# Fitting a nanobody to a helical face of R-phycoerythrin

A protein surface that mixes small nonpolar side chains with carboxylates poses a chemical problem: a binder must cover the greasy patches without stranding charged groups away from water or a hydrogen-bond partner. Here a nanobody faces such a site on R-phycoerythrin subunit beta (CpeB) from Prochlorococcus marinus subsp. pastoris. All structures are modeled, so every effect on binding is a prediction rather than a measurement.

Target sequence: MTVSKSNQILSNDRDLENISNKNIEDIKEFINTANSRLDAIDSITNNSHAIAADAVTAMICENQDSVNTKISLDTTNKMSVCLRDGEIILRIVSYLLISDDESVLSKNCLKDLKNTYLALGVPLKNAIRVFELMRDATISDLKSTVNSMKGEKEFLSDLISNTEFQFERIINLLR

Starting nanobody: QLQLVESGGGLVQPGGSLRLSCEASGFTFSSYTMGWYRQAPGKQRELVAFISHGGSTNYADSVKGRFTISRDNAKNTVYLQMNSLRPEDTAIYYCATYTWEGYTLFDYWGKGTPVTVSS

In silico complex, binder last:
Amino acid sequence: MTVSKSNQILSNDRDLENISNKNIEDIKEFINTANSRLDAIDSITNNSHAIAADAVTAMICENQDSVNTKISLDTTNKMSVCLRDGEIILRIVSYLLISDDESVLSKNCLKDLKNTYLALGVPLKNAIRVFELMRDATISDLKSTVNSMKGEKEFLSDLISNTEFQFERIINLLR
Amino acid sequence: QLQLVESGGGLVQPGGSLRLSCEASGFTFSSYTMGWYRQAPGKQRELVAFISHGGSTNYADSVKGRFTISRDNAKNTVYLQMNSLRPEDTAIYYCATYTWEGYTLFDYWGKGTPVTVSS
């Protein structure tokens, strides 16, 4: 999102007297890019269950004994907590990618996540791995969605970097 | 309902190659992690390879460097390229996935495709 570019266009009182067709076209391009960026982020929200569920499945499979392929009910019960939390985290990440409102990360909302997992017997290493897999899947979906779009795609690099940043902040709550 | 169909098995000489395919179909779309298992006669079924939605892969030590797992998301298909095949790779190869329906984990298995590596 090029919020700073729109601020730059509109930040000078003397520039309001000199608004030109170029400034109008810059505003139109900003809006079109913002709409495309929002569409990409919306795909994350629409796929949040699938992304979280796949990340949990992949983590379970990574830890599976190569010759004992049964997955215990105890494991699935513990890791279903990560699935539910993963869906919530993906909605939070989507919100953060749209806005600068960091208040959603308030310590009351997510600050007890580590202690909750310790109390429930969810290994923190496994939870961290789930969130890393969610990050990777989210980035893959963003690339796929944006690459299917027409028009300017320069926002993809910044969107990926921001996604990595927001996931790292959340993962650090478990470290 | 989710169905898994394997194909591409057969008879091949040692050192040869085969490419297995697994096509998933059905109404459940909650997981993209798919994998290959194999079971030789008289042995337990073992993991061969997995690929996650994000492209993370995992291989059994016995096949690293020889087998490559890949996916085609448009076709909902996962492939196993098997190179430098050895007689000990002889097995029935199964496609499998684990999917969450709500917060309950289910496993789904194909019927298997036989691979024989013999001179």
């Amino acid at each position: 999102m090029t919020v700073s570019k729109s601020n730059q266009i509109l930040s000078n009182d003397r520039d309001l007297e000199n608004i030109s067709n170029k400034n109008i076209e810059d505003i139109k391009e900003f809006i079109n890019t913002a709409n495309s960026r929002l569409d990409a982020i919306d795909s994350i929200t629409n796929n949040s269950h699938a992304i979280a569920a796949d990340a949990v499945t992949a983590m379970i499979c990574e830890n599976q004994d190569s010759v004992n392929t049964k997955i215990s009910l105890d494991t699935t019960n513990k890791m279903s907590v990560c699935l539910r939390d993963g869906e919530i985290i993906l909605r939070i990440v989507s919100y953060l990618l749209i806005s600068d409102d960091e208040s959603v990360l308030s310590k009351n909302c997510l600050k007890d996540l580590k202690n909750t997992y310790l109390a429930l017997g969810v290994p923190l290493k496994n939870a961290i791995r789930v969130f890393e897999l969610m990050r990777d899947a989210t980035i893959s979906d963003l690339k796929s969605t944006v690459n299917s779009m027409k028009g300017e795609k320069e926002f993809l690099s910044d969107l990926i970097s921001n996604t990595e940043f927001q996931f790292e902040r959340i993962i650090n709550l478990l470290r | 309902q989710l169905q898994l169909v394997e194909s591409g098995g057969g008879l091949v000489q040692p050192g040869g190659s085969l490419r297995l395919s697994c096509e998933a179909s059905g109404f459940t779309f909650s997981s993209y992690t798919m994998g290959w298992y194999r079971q030789a006669p008289g042995k337990q079924r073992e993991l061969v390879a997995f690929i996650s939605h994000g492209g993370s892969t995992n291989y059994a030590d016995s096949v690293k460097g020889r087998f490559t797992i890949s996916r085609d998301n448009a076709k909902n298909t996962v492939y196993l390229q098997m190179n430098s095949l050895r007689p000990e790779d002889t097995a029935i190869y199964y496609c499998a996935t684990y999917t969450w329906e709500g917060y309950t984990l289910f496993d789904y298995w194909g019927k298997g495709t036989p691979v024989t590596v013999s001179s």

Numbering runs sequentially along each chain, not by an antibody scheme. Initially, binder Thr33 in CDR1 and His53 in CDR2 hydrogen-bond to target Asp54, while binder Phe50 rests on target Cys61. From CDR3, Tyr98, Trp100, Tyr103 and Leu105 cover a patch including target Ile71 and Leu83. The nanobody's framework contributes Tyr37 and Leu47. Each variant is made from the baseline, the best design so far.

## 1. H53Y

H53Y probably leaves the binder holding the target about as tightly, according to the prediction. Tyrosine keeps the backbone hydrogen bond to target Asp54 and touches Ala137 and Ser140, but lacks histidine's bond to Asp141. That bond appears dispensable. The baseline stays.

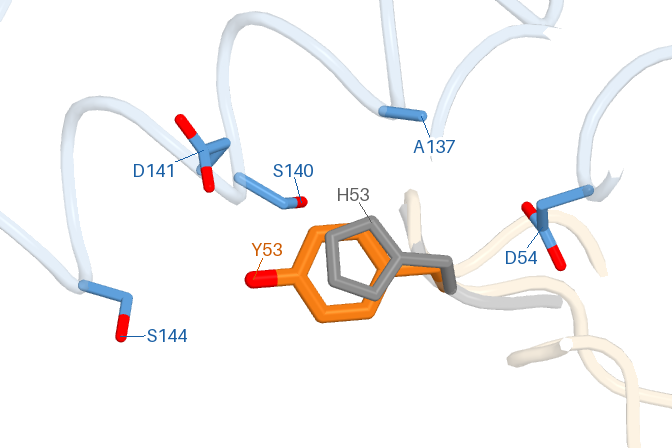
H53Y, with the old side chain gray, the new one orange, and target residues including Asp54, Ala137 and Asp141 blue. Each close-up shows one of several predicted models, with close polar atoms joined by dashes; the text follows the consensus of the predictions, so the two can differ.

## 2. S30D and H53T

If S30D and H53T are made, the binder is expected to bind about equally well. Position 30, previously unengaged, now hydrogen-bonds to target His49. Binder Thr53 keeps the backbone bond to target Asp54 but loses Ala137 and Asp141, and binder Leu47 releases target Ser66. Gains and losses may cancel, and neither substitution is kept.

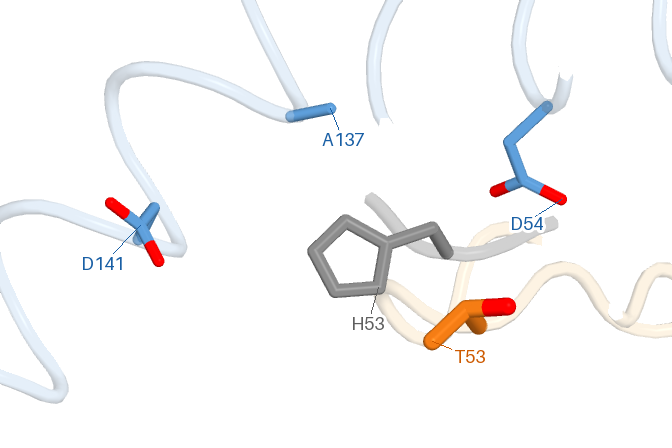
H53T beside target Asp54, Ala137 and Asp141.

## 3. S52L and S56E

Should the binder carry S52L and S56E, its predicted affinity falls. Both serines only graze the target. Binder Leu52 presses against target Asp54 and Ala58, the pose shifts, and binder Thr33 loses its backbone bond to Asp54. Crowding could be responsible, as could placing binder Glu56 near the like charge of target Asp136. Both are discarded.

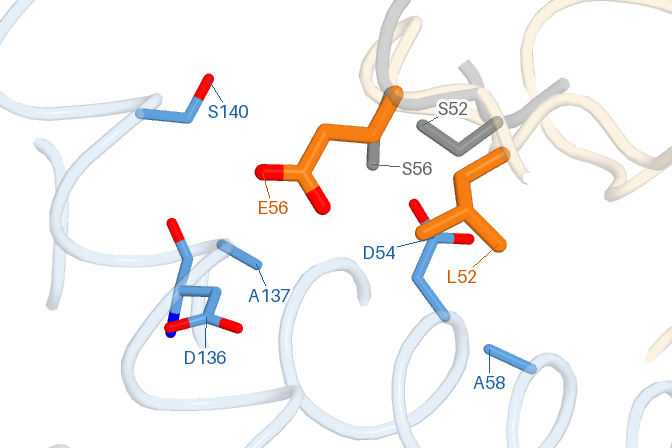
S52L and S56E near target Asp54, Ala58 and Asp136, with the old binder laid onto the new pose.

## 4. H53T and T99I

Relative to the baseline, H53T with T99I slightly lowers computed affinity. Binder Thr53 trades histidine's contacts with target Ala137 and Asp141 for a side-chain bond to Asp54. Position 99 makes no lasting contact before or after, so the contacts do not clearly explain the dip. The starting design remains the baseline.

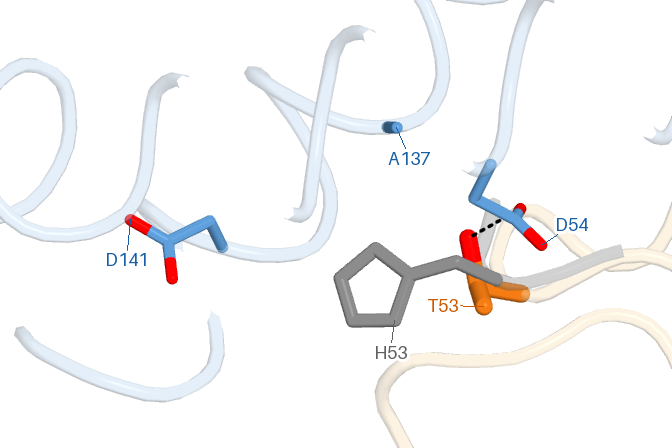
H53T with target Asp54, Ala137 and Asp141.

## 5. F50W and H53T

Predicted binding under F50W and H53T is improved. Where phenylalanine touches only target Cys61, tryptophan spans Ala58, Cys61 and Glu62 and hydrogen-bonds to the Cys61 backbone. Its indole offers a broader face and an NH donor, which plausibly suit this partly polar helix. Binder Thr53 meanwhile bonds to target Asp54. The substitutions share the credit, and both enter the baseline.

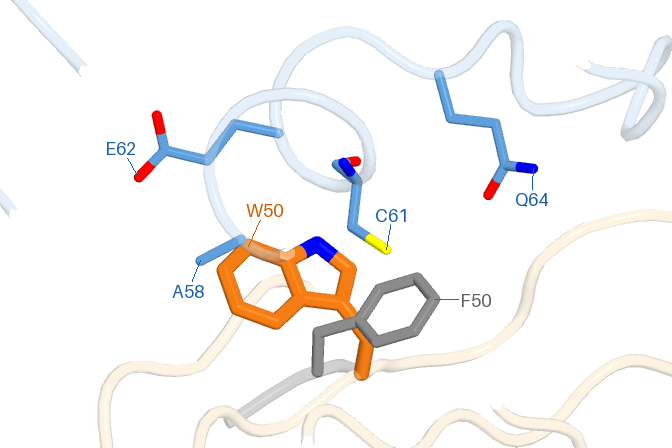
F50W against target Ala58, Cys61, Glu62 and Gln64.

## 6. W50F and D107Q

Given W50F and D107Q, the model expects greatly diminished binding. Phenylalanine still covers target Ala58 and Cys61 but gives up Glu62 and the hydrogen bond. In CDR3, Gln107 brushes target Thr69, where aspartate had no steady partner. Losing the indole is a plausible cause, though it is not isolated here. The baseline is unchanged.

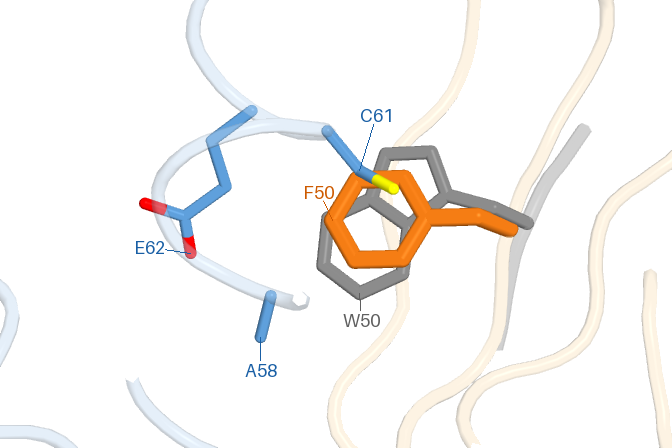
W50F beside target Ala58, Cys61 and Glu62.

## 7. W50N and W100S

W50N and W100S probably leave modeled binding about as tight. However, the nanobody adopts a different pose. Binder Trp100 had lain among target Ala53, Val56, Met79 and Leu83, whereas Ser100 meets target Asn147 and Leu156, and binder Asn50 skims target Phe165. A tie at another interface says little about whether the original one needs its tryptophans. Neither substitution is kept.

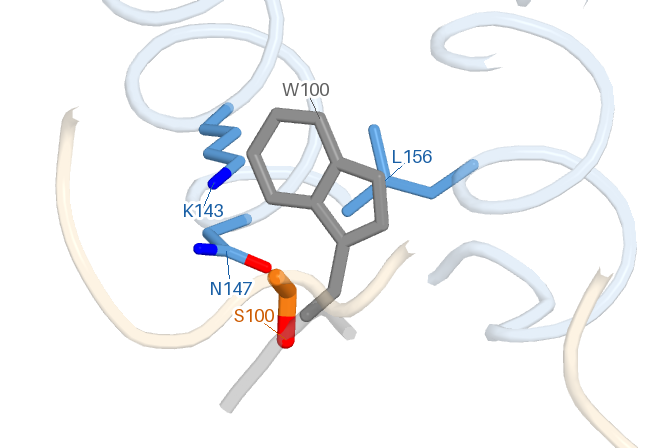
W100S near target Lys143, Asn147 and Leu156, with the old binder laid onto the new pose.

## 8. G35T and W50F

If G35T and W50F are made, the binder is predicted to bind far worse. It cannot be placed reliably, so there are no new contacts to interpret. Binder Gly35 has no steady target contact, but a branched side chain there might disturb its neighbors, compounding the loss of the indole. The baseline stands.

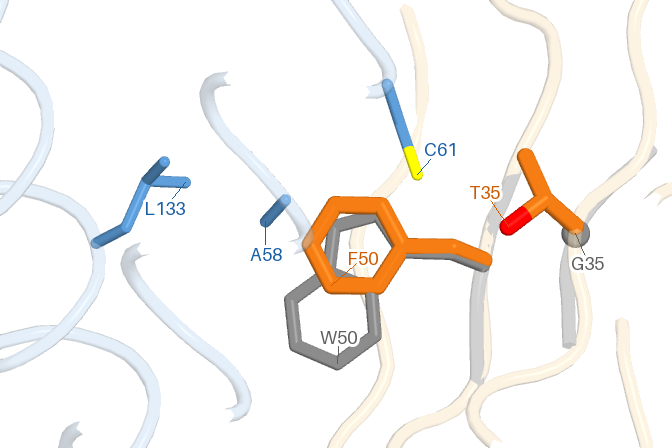
G35T and W50F near target Ala58, Cys61 and Leu133, with the old binder laid onto the new pose.

## 9. G54R

Should the binder carry G54R, its computed affinity rises slightly. Glycine at this CDR2 position has no lasting contact, while arginine forms salt bridges with target Asp54 and Asp141 and lies against Ile51 and Ala137. Charge complementarity likely helps. The pose also shifts, moving binder Tyr37's hydrogen bond from target Gln64 to the Cys61 backbone. Arg54 joins the baseline.

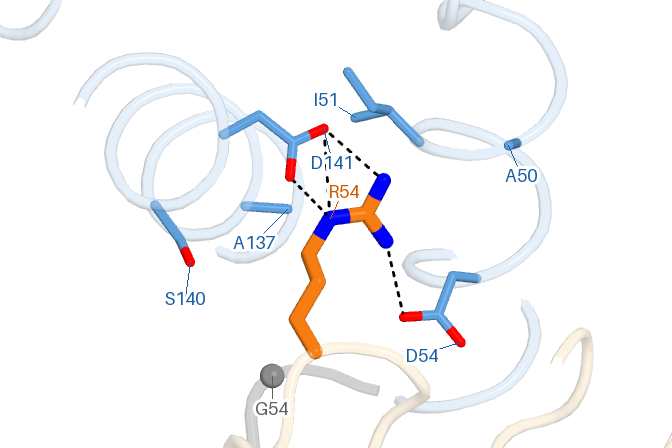
G54R among target Ile51, Asp54, Ala137 and Asp141.

## 10. T33A, W50F and R54G

Against the new baseline, T33A, W50F and R54G sharply lower predicted affinity. No trustworthy pose emerges. The substitutions remove the hydroxyl that bonds to target Asp54, the indole that now bonds to target Glu62, and the arginine's salt bridges. Their separate costs are unknown, and all are dropped.

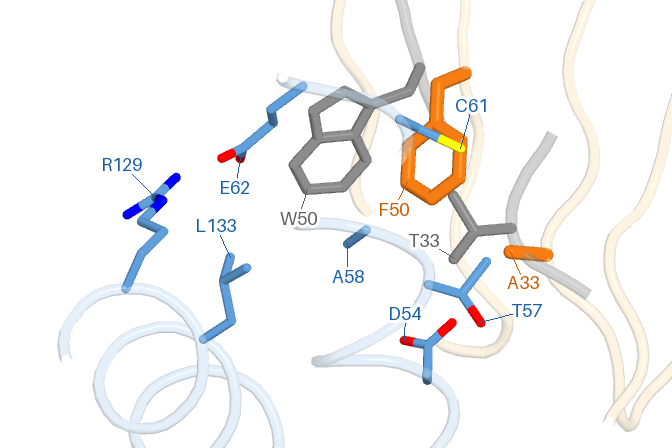
T33A and W50F with target Asp54, Thr57, Cys61 and Glu62.

## 11. Y32H, W50F and R54G

Modeled binding under Y32H, W50F and R54G is roughly preserved. Binder His32, like tyrosine, only grazes target Asp54. The salt bridges disappear, and binder Phe50 touches target Cys61 and Glu62 without a hydrogen bond. However, binder Tyr37 and Leu47 regain bonds to target Gln64 and Ser66, which may compensate. Phenylalanine is thus tolerated in some settings, though the baseline stays.

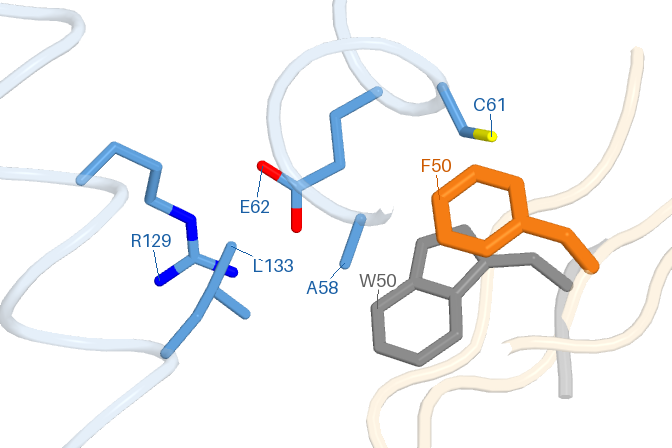
W50F near target Ala58, Cys61, Glu62 and Leu133.

## 12. W50M and R54G

Given W50M and R54G, the model expects much weaker binding. Flexible methionine offers neither the flat ring that covers target Ala58 and Cys61 nor a donor for Glu62, and glycine cannot form salt bridges. Without a dependable pose, this explanation remains tentative. Neither substitution is retained.

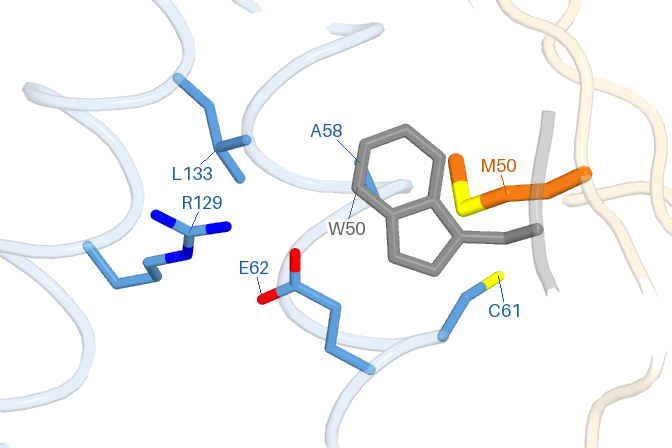
W50M near target Ala58, Cys61, Glu62 and Leu133.

## 13. T33S, W50F and R54G

T33S, W50F and R54G probably leave the binder holding far less tightly, by this prediction. Again its placement is uncertain. Serine keeps a hydroxyl but lacks threonine's methyl group, which may help binder Thr33 fit against target Thr57 and Ala58. The contrast with variant 11 hints that Thr33 matters, although position 32 also differs. The baseline holds.

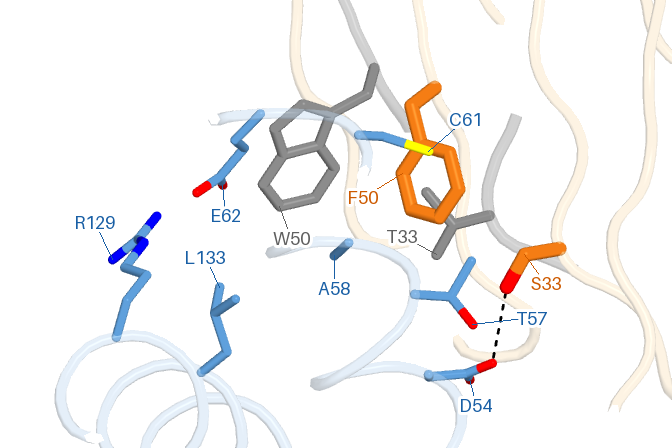
T33S and W50F with target Asp54, Thr57, Ala58 and Cys61.

## 14. R54G, S56L and D107E

If R54G, S56L and D107E are made, the binder is expected to bind better. The salt bridges go, but binder Leu56 lies against target Asp136, where serine had no steady contact. Binder Glu107, longer than aspartate, hydrogen-bonds to the backbone of target Ile71, which aspartate merely touched. Binder Thr53 also recovers its backbone bond to target Asp54. Together these gains apparently outweigh the arginine, and this variant becomes the baseline.

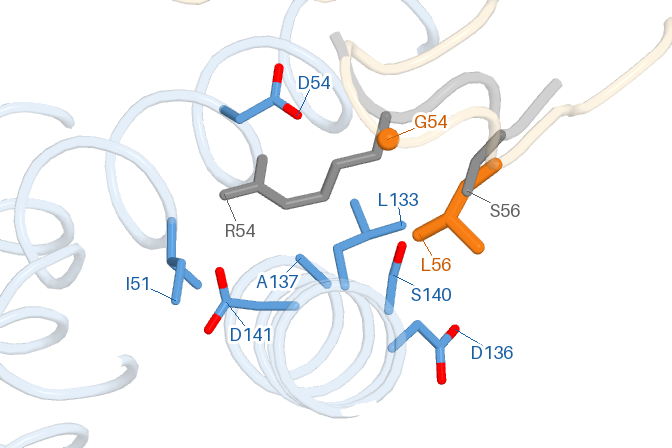
R54G and S56L among target Asp54, Leu133, Asp136 and Asp141.

## 15. W50F and L56S

Should the binder carry W50F and L56S, its predicted affinity falls steeply. Phenylalanine still touches target Cys61 and Glu62 but loses Ala58, Leu133 and the Glu62 hydrogen bond, while serine gives up target Asp136. Binder Tyr37 swings back to target Gln64. Reduced coverage by CDR2 is a likely cause, and neither substitution is kept.

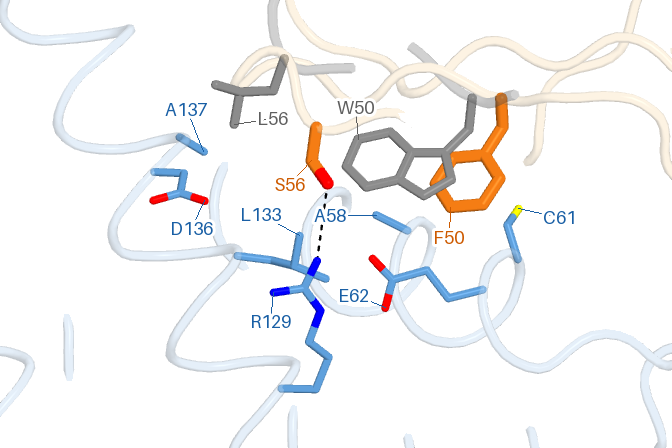
W50F and L56S beside target Ala58, Glu62, Leu133 and Asp136.

## What this target wants

The best design is variant 14, which differs from the start by F50W, H53T, S56L and D107E. It is predicted to bind far better than the starting nanobody, with a confidently modeled interface.

Final sequence: QLQLVESGGGLVQPGGSLRLSCEASGFTFSSYTMGWYRQAPGKQRELVAWISTGGLTNYADSVKGRFTISRDNAKNTVYLQMNSLRPEDTAIYYCATYTWEGYTLFEYWGKGTPVTVSS

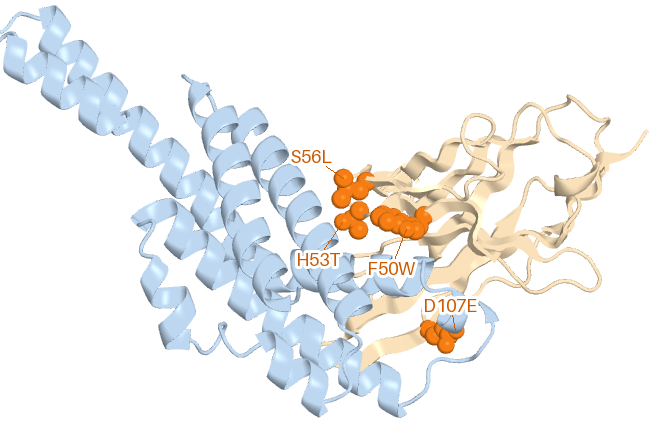
The whole final complex, with the target pale blue, the binder pale orange, and side chains that differ from the start as orange spheres.

The predictions favor aromatic side chains that both cover helix surface and donate hydrogen bonds. Binder Trp50 spans target Ala58, Cys61 and Leu133 while bonding to Glu62. Binder Trp100 and Tyr103 flank target Leu83 and bond to Thr57 and Glu87, respectively. Binder Tyr37 and Tyr98 reach the target backbone, although none of these tyrosines is tested by substitution.

Around target Asp54, the favored design uses small hydroxyl-bearing threonines at binder positions 33 and 53. Arginine at binder position 54 helps slightly but is optional. At the edges, binder Leu56 and Glu107 are favored as part of a combination.

The predictions argue against pairing a bulky residue at binder position 52 with an acid at 56, and suggest caution in trimming Thr33. Above all, they discourage replacing Trp50: although its removal always accompanies other substitutions and is sometimes tolerated, every large predicted loss includes it.